The target is a PD-(D/E)XK nuclease superfamily protein from Micrococcales: MRLCAGLAWLLTPDGWHGLGTTLLRALLDELGFTALEEADVAGASVVTEEWSTDNTTRADIVVRLPQSATTVLVEAKVWAGEQPNQCQRLAELWASESPTLVFLTRTGSQPLTAREGDHWIPLAWASVARLMHQVDAPSWSPGARELRETIEVYGGTAHG

The starting design is a 74-residue minibinder: SLTFEEALNTADALYRIEKAEAAGRTAEEAMRPAPARIRELSREARRRGPTVADWERLFIEALRELRDEIREER

Co-folded model of the target and the binder:
């Protein structure tokens, strides 16, 4: 969860990382959300370890944009594999928000537990590292720079 | 003794408190969205007087350890 908490922090518009909305916008653009208002993105909430209403399933990162009612749900894998029916449960339990579903892995693999018909966007940690390099480097706080390097080590040098 | 997530979230909470108080809001208002454990750590940090820079140093140390772990597993 360490990388997930770090990523969620970098995506949070008013975090002390010094990026404002820039990484969040880069991620949203990558996911196809290219027309969002600044106020919508700046008002984003980013929650880690959000439990389903029935308390059976936990989402790693949930991003919510208040004006467009956009929800992005990220399930991230670092060392652990998928739990039984995990992606199916995530899609079902958050279905009322019609979330964009992102499956974040080291290599960008497809989820194994997704139900047929659910559309999960695969994302690699290397792609997150690439997005970070697109953001203006002078704005990064010292802690944010260290986190970027850690993410780069995890995903950016892997040739699996 | 602090986990990486506790160090990160506490540093972020202390930063938000500083911004809130500069804007005339209270520390308790700024901490309200945070988990109970993070609120407790933040209150303790404020009583002892550590700065955001002190917590950032601990966070950076934890990140360097994590990078070493990743490299060892490769």
């Amino acid at each position: 969860m360490r990388l997930c908490a770090g990523l969620a922090w970098l995506l949070t518009p008013d975090g002390w990382h010094g990026l404002g909305t820039t990484l969040l916008r880069a991620l949203l653009d990558e996911l196809g959300f290219t027309a969002l208002e600044e106020a919508d993105v700046a008002g984003a909430s980013v929650v880690t370890e959000e439990w389903s209403t029935d308390n059976t399933t936990r989402a790693d990162i949930v991003v919510r944009l208040p004006q467009s009612a956009t929800t992005v749900l990220v399930e991230a894998k670092v060392w652990a594999g998928e739990q039984p029916n995990q992606c199916q449960r995530l899609a079902e339990l958050w279905a009322s928000e019609s979330p964009t579903l992102v499956f974040l892995t080291r290599t960008g693999s497809q989820p194994l537990t997704a139900r047929e018909g659910d559309h999960w966007i695969p994302l690699a940690w290397a792609s997150v590292a690439r997005l970070m390099h697109q953001v203006d480097a002078p704005s990064w706080s010292p802690g944010a720079r260290e986190l970027r390097e850690t993410i780069e080590v995890y995903g950016g040098t892997a040739h699996g | 003794s602090l986990t990486f997530e506790e160090a990160l979230n506490t540093a972020d909470a202390l930063y938000r408190i500083e911004k809130a108080e500069a804007a005339g809001r209270t520390a308790e208002e700024a901490m309200r969205p945070a988990p109970a454990r993070i609120r407790e750590l933040s209150r303790e940090a404020r009583r002892r007087g550590p700065t955001v820079a002190d917590w950032e140093r601990l966070f950076i140390e934890a990140l360097r350890e994590l990078r070493d772990e990743i490299r060892e597993e490769r």

The target site is largely helical. Binder helix 1 lies against target Arg2, Ala5, Trp9 and the loop carrying Asp14 and Trp16. Binder helix 4 follows the target helix from Pro142 to Tyr154 and reaches target Trp79.

All structures and binding effects described here come from computation, not measurement. Each mutant is compared with the parent sequence, meaning the best design so far.

## Mutant 1: Ser42→Ala/Asp68→Arg

Binder Ser42, in helix 3, and Asp68, in helix 4, have no lasting contact with the target. Calculations indicate that the pair of edits favors complex formation, and both are kept. Neither new residue engages the target, so the contacts leave the gain unexplained.

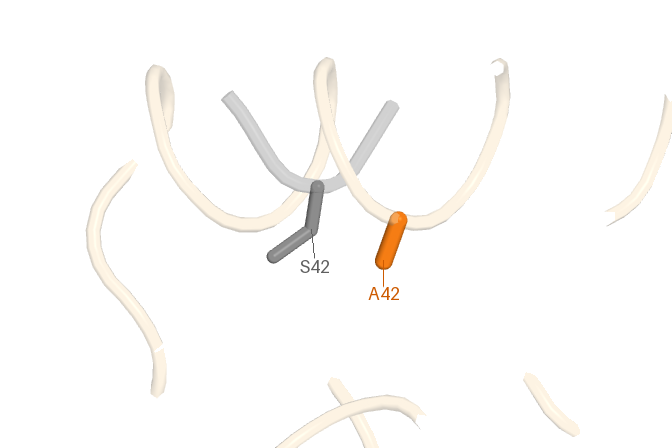
Ser42→Ala, with no target residue near enough to draw; close-ups show old side chains in gray, new ones in orange and target residues in blue. In every panel, a dashed line is a polar contact in that particular model; the description keeps to bonds found in a majority of the models.

## Mutant 2: Glu56→Asp

Binder Glu56, in helix 4, rests against target Trp16, Pro142 and Gly143 and hydrogen-bonds to the Gly143 backbone. Against the parent sequence, predicted binding is far worse, and the edit is dropped. No reliable bound arrangement emerges. Aspartate is one carbon shorter, so reach may matter in this parent sequence.

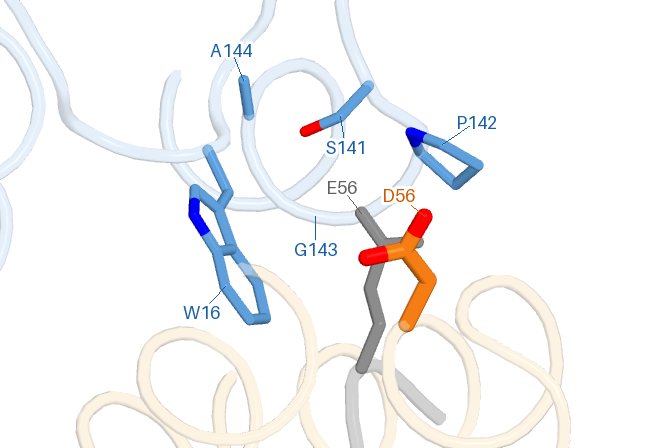
Glu56→Asp beside target Trp16, Pro142 and Gly143.

## Mutant 3: Leu8→Lys/Ile60→Ala

Binder Leu8, in helix 1, touches target Ala5 and Trp9, while binder Ile60, in helix 4, covers target Pro142, Gly143 and Glu146. The expected effect is much weaker binding, so neither edit stays. The binder cannot be placed with confidence. Burying a charge, shrinking a hydrophobic side chain or both could be responsible.

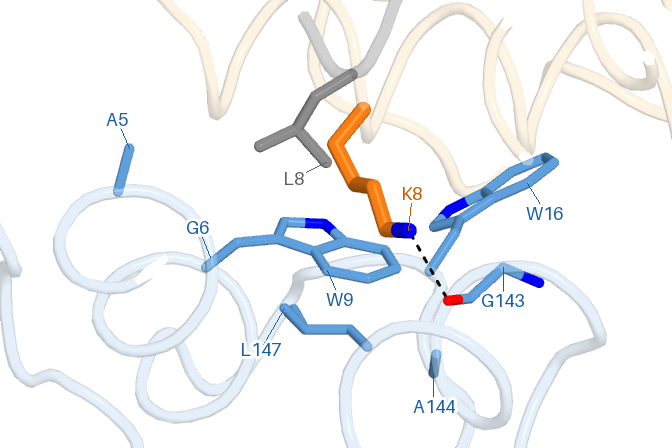
Leu8→Lys with target Ala5, Trp9 and Trp16.

## Mutant 4: Phe4→Glu/Ile60→Val

Binder Phe4, in helix 1, leans on target Arg2, and binder Ile60 sits against target Pro142, Gly143 and Glu146. The takeaway is that predicted binding deteriorates sharply, and the pair is discarded. No convincing complex results. Both edits remove nonpolar surface, a plausible cost that cannot be assigned to either alone.

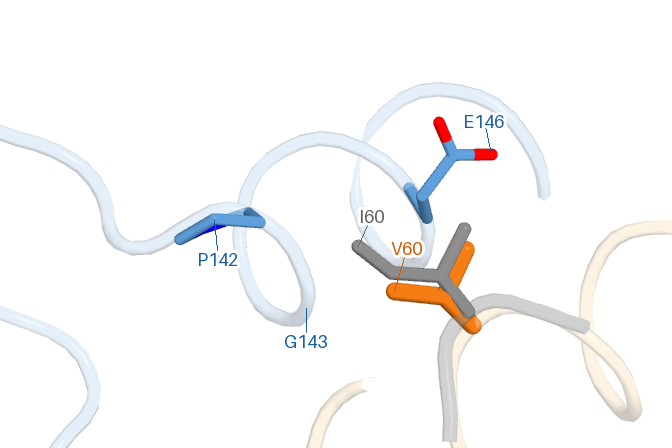
Ile60→Val near target Pro142, Gly143 and Glu146.

## Mutant 5: Leu8→Ile

Binder Leu8, which contacts target Ala5 and Trp9, becomes its isomer. Set against the parent sequence, the mutant shows far inferior computed binding and is rejected. Its position on the target is uncertain. Isoleucine is similarly hydrophobic but branches nearer the backbone, suggesting that shape matters here.

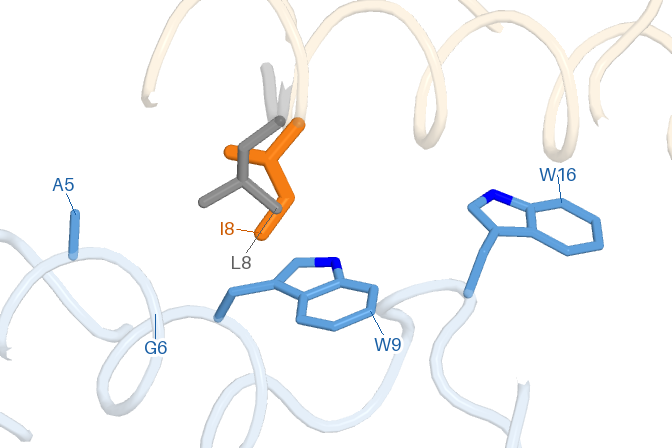
Leu8→Ile with target Ala5, Gly6, Trp9 and Trp16.

## Mutant 6: Glu5→Ile/Leu63→His

Binder Glu5, in helix 1, only grazes target Met1, Arg2 and Ala5; binder Leu63, in helix 4, nestles against target Glu146, Leu147 and Thr150. This mutant is predicted to be a much weaker binder and is set aside. It has no dependable docked structure. Polar histidine may suit leucine's niche poorly, although the edits are not tested separately.

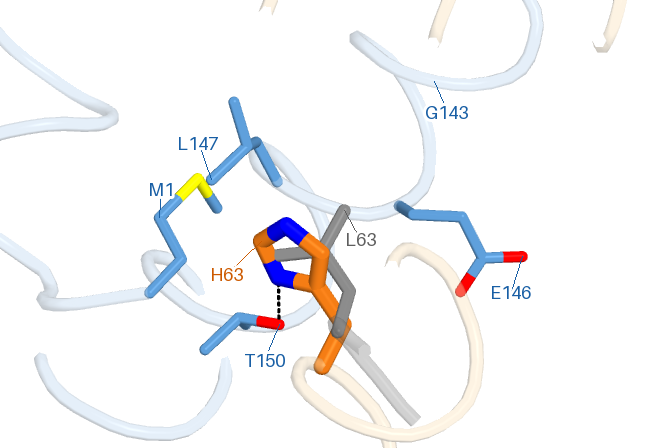
Leu63→His beside target Glu146, Leu147 and Thr150.

## Mutant 7: Pro50→Glu

Binder Pro50 lies in a loop, without steady target contact. Calculations indicate that the edit strongly favors complex formation, and it joins the parent sequence. Glutamate makes no steady contact either, so the interface offers no explanation. Perhaps the altered loop lets helix 4 settle better.

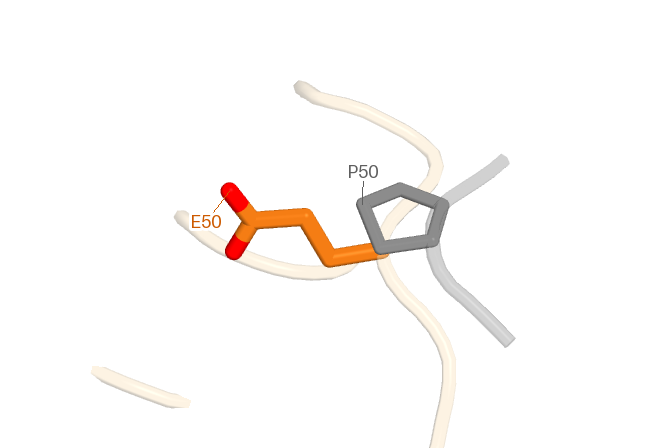
Pro50→Glu, with no target residue close enough to show.

## Mutant 8: Phe59→Tyr/Ile70→Leu

In binder helix 4, Phe59 meets target Trp9, Trp16 and Gly143, while binder Ile70 meets target Trp79, Val153 and Tyr154. Modelled binding comes out worse, and the parent sequence stands. Both replacements keep those partners, but binder Leu66 loses target Leu3. The added hydroxyl or shifted branch may disturb the fit.

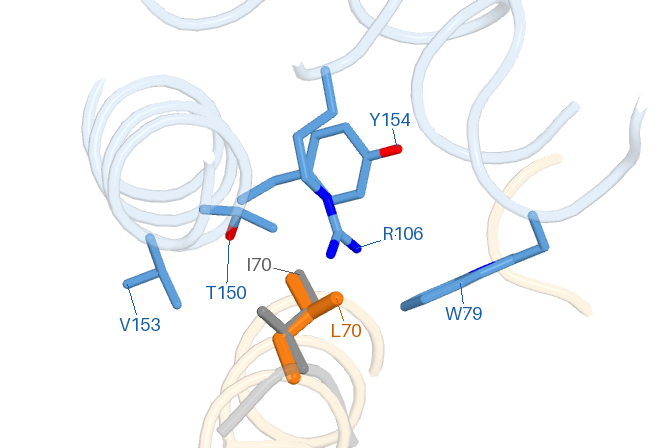
Ile70→Leu among target Trp79, Val153 and Tyr154.

## Mutant 9: Leu63→Lys

Binder Leu63 lies against target Glu146, Leu147 and Thr150. Binding is expected to get much weaker, so leucine stays. Lysine retains only target Leu147, and binder Leu66 loses target Leu3 and Thr150. No salt bridge to target Glu146 appears: despite that acidic neighbor, the position seems to need hydrophobic packing.

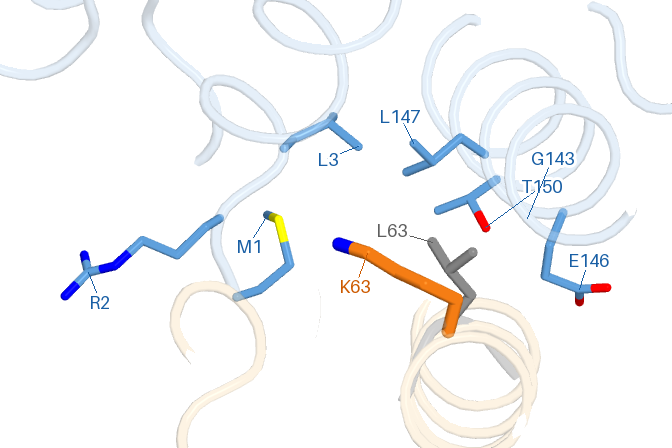
Leu63→Lys with target Leu3, Glu146, Leu147 and Thr150.

## Mutant 10: Phe4→Arg/Val52→Phe

Binder Phe4 touches target Arg2, and binder Val52, in helix 4, touches target Trp16. The upshot is that predicted binding holds about steady, and neither edit is adopted. Binder Arg4 and Phe59 now reach target Met1, and binder Phe52 keeps target Trp16. Binder Leu8, Tyr15 and Glu56 lose some packing, so gains and losses may cancel.

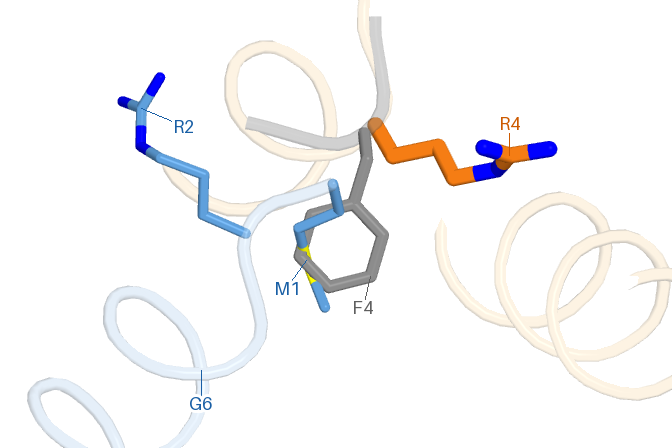
Phe4→Arg near target Met1, Arg2 and Gly6.

## Mutant 11: Asp12→Thr/Glu18→Arg

In binder helix 1, Asp12 brushes target Trp9 and Trp16, while binder Glu18 has no regular target partner. Compared with the parent sequence, computed binding is superior, and both edits carry forward. Binder Thr12 hydrogen-bonds to target Trp16, while binder Arg18 stays unengaged. Target Asp14 trades its salt bridge with binder Arg16 for packing and a hydrogen bond with binder Tyr15. A neutral side chain may suit the tryptophans better, but threonine's contribution is not isolated.

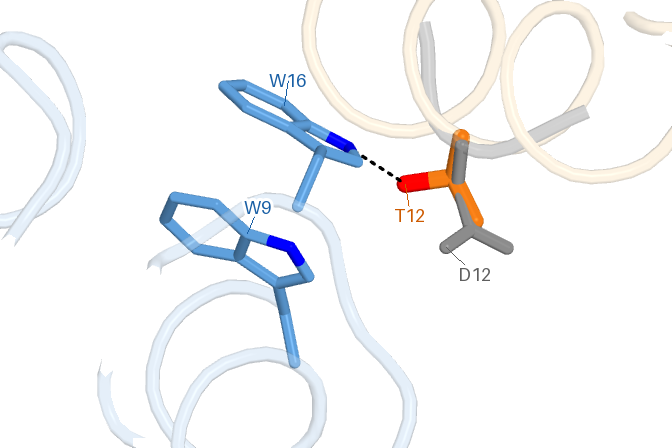
Asp12→Thr beside target Trp9 and Trp16.

## Mutant 12: Glu21→Gln

Binder Glu21, in helix 1, makes no sustained target contact. The mutant is predicted to bind much like the parent sequence and is not retained. Glutamine also stays off the interface, so this charge probably matters little.

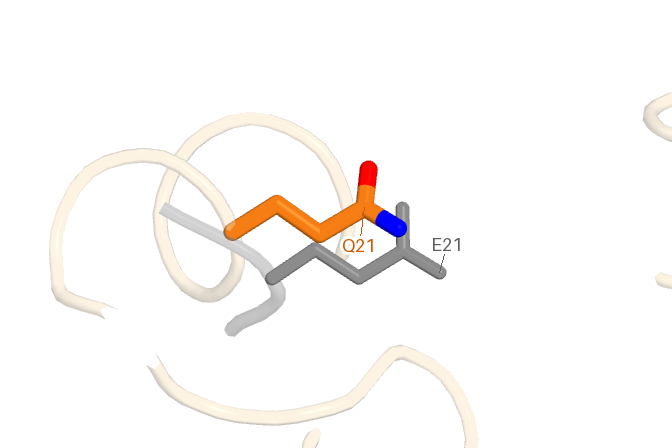
Glu21→Gln, with no target residue within drawing range.

## Mutant 13: Ala7→Ile

Binder Ala7, in helix 1, also lacks a stable target contact. Relative to the parent sequence, modelled binding is better, and the edit is kept. Isoleucine gains no target partner, but binder Leu66 picks up target Arg2 and Leu3, while binder Phe59 loses target Leu147. The extra bulk may act indirectly, adjusting how the binder's helices pack.

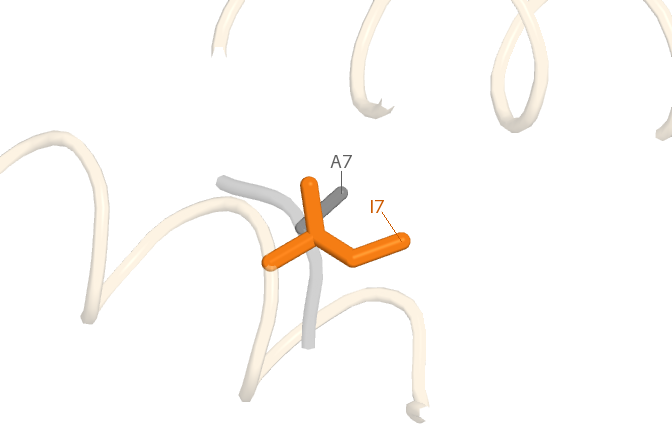
Ala7→Ile, with no target residue nearby to display.

## Mutant 14: Leu8→Pro

Binder Leu8 now contacts target Ala5, Trp9 and Trp16. The expected effect is weaker binding, and the edit is dropped. Proline gives up that packing, leaving a backbone hydrogen bond to target Trp16, and contacts around target Asp14 rearrange. Losing leucine's fit is a likely cause, and proline may also strain the helix.

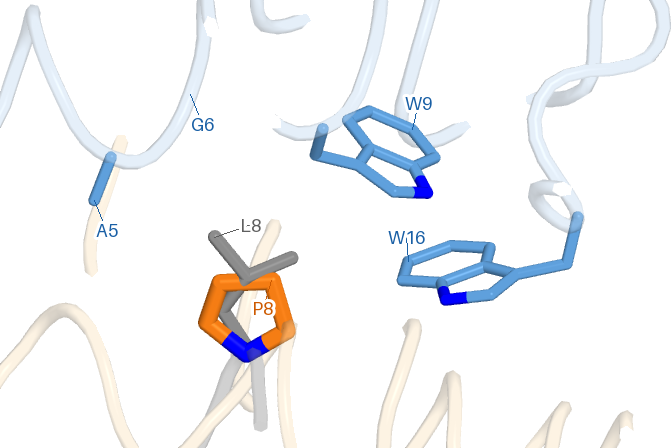
Leu8→Pro with target Ala5, Trp9 and Trp16.

## Mutant 15: Ala11→Tyr

Binder Ala11, in helix 1, sits against target Trp16. Here predicted binding deteriorates, so alanine remains. Tyrosine touches target Trp9 and Trp16 and hydrogen-bonds to the latter's backbone. However, binder Leu8 and Thr12 lose their hold on that tryptophan, suggesting that the large ring crowds out useful neighbors.

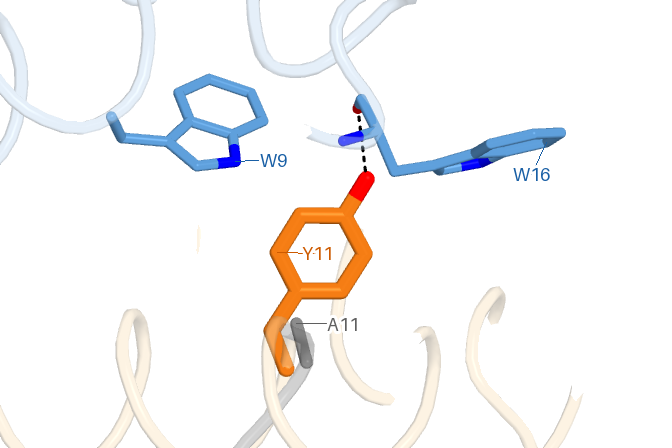
Ala11→Tyr beside target Trp9 and Trp16.

## Mutant 16: Glu56→Asp

Binder Glu56 still touches target Trp16, Pro142 and Gly143, now hydrogen-bonding to target Ser141 as well as the Gly143 backbone. Set against the current parent sequence, computed binding is essentially indistinguishable, and glutamate stays. Aspartate preserves the packing on target Trp16 and the backbone bond. This edit was very costly in mutant 2, so the intervening edits may have made the interface more forgiving.

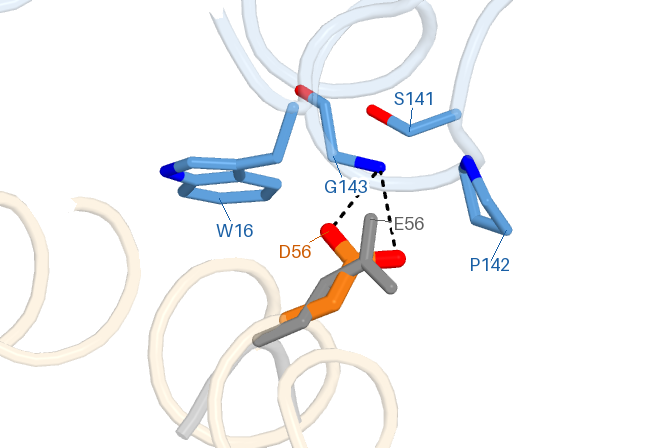
Glu56→Asp with target Trp16, Ser141, Pro142 and Gly143.

## Mutant 17: Leu8→Gly/Glu56→Arg

Binder Leu8 and Glu56 both touch target Trp16, the former also meeting target Ala5 and Trp9, the latter target Ser141 through Gly143. The mutant is predicted to be a far weaker binder and is discarded. No trustworthy placement is found. Glycine removes a packing side chain, and arginine adds bulk and reverses a charge; either could be responsible.

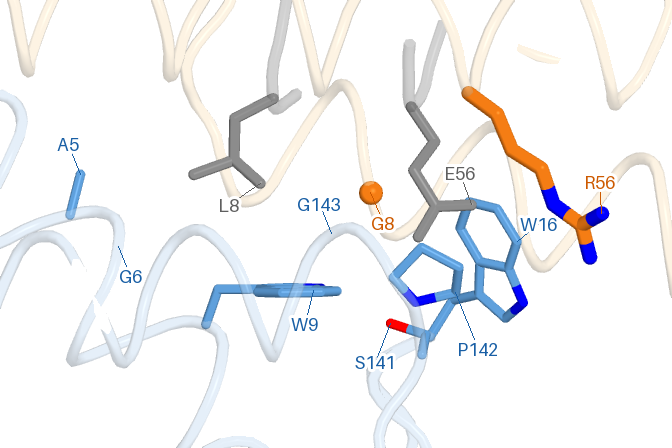
Leu8→Gly/Glu56→Arg with target Ala5, Trp9, Trp16 and Ser141 through Gly143.

## Mutant 18: Arg74→Met

The binder's terminal Arg74 hydrogen-bonds to the backbone of target Val153 and Tyr154 but lies near positively charged target Arg106. Calculations indicate that the edit is roughly neutral toward complex formation, and it is not kept. Methionine only skims target Arg106 and Val153. Relief from repulsion may offset the lost hydrogen bonds.

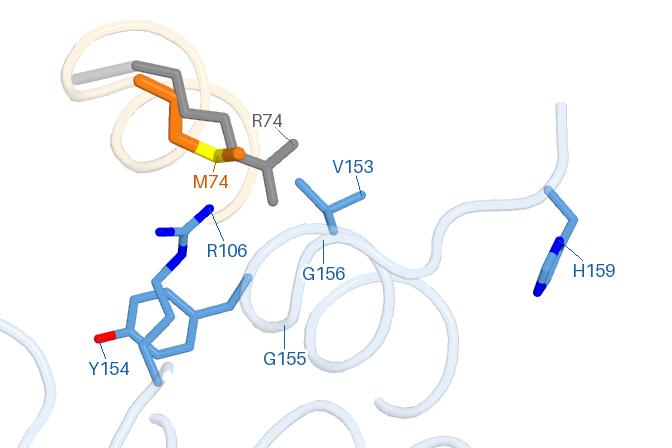
Arg74→Met near target Arg106, Val153 and Tyr154.

## The resulting design

The best design is mutant 13, which carries Ala7→Ile/Asp12→Thr/Glu18→Arg/Ser42→Ala/Pro50→Glu/Asp68→Arg. It is predicted to bind far better than the starting design, with a confidently modelled interface.

Its sequence is: SLTFEEILNTATALYRIRKAEAAGRTAEEAMRPAPARIRELAREARRRGETVADWERLFIEALRELRREIREER

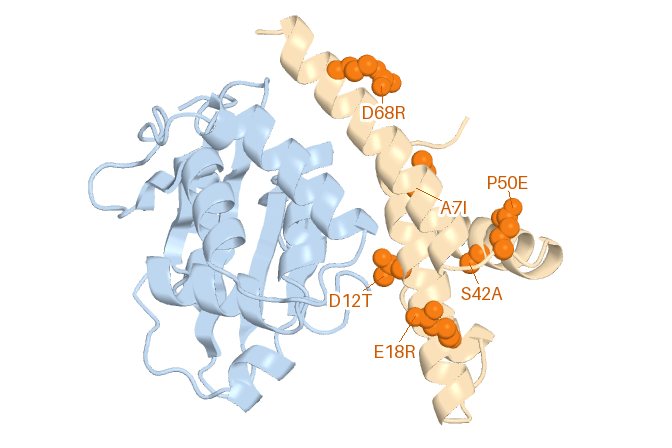
The final complex, with the target pale blue, the binder pale orange and side chains that differ from the start as orange spheres.

## What this target wants

The predictions favor a binder that packs closely around target Trp9 and Trp16: leucine at binder position 8, small alanine at 11 and, on less direct evidence, threonine at 12 and phenylalanine at 59. At binder position 56, they favor an acidic side chain reaching the target Gly143 backbone, with glutamate more dependable than aspartate.

Along helix 4, the favored design retains hydrophobic Ile60, Leu63, Leu66 and Ile70, though only Leu63 is edited alone. Binder Arg64 and Arg67 pair with target Glu146, and binder Glu69 with target Arg2, but no mutant probes these salt bridges. Away from direct contact, binder Glu50 and Ile7 each improve predicted binding.

The predictions argue against reshaping binder Leu8, placing a bulky ring at position 11 or introducing a positive charge at 63. Even conservative substitutions deserve caution on these packed surfaces.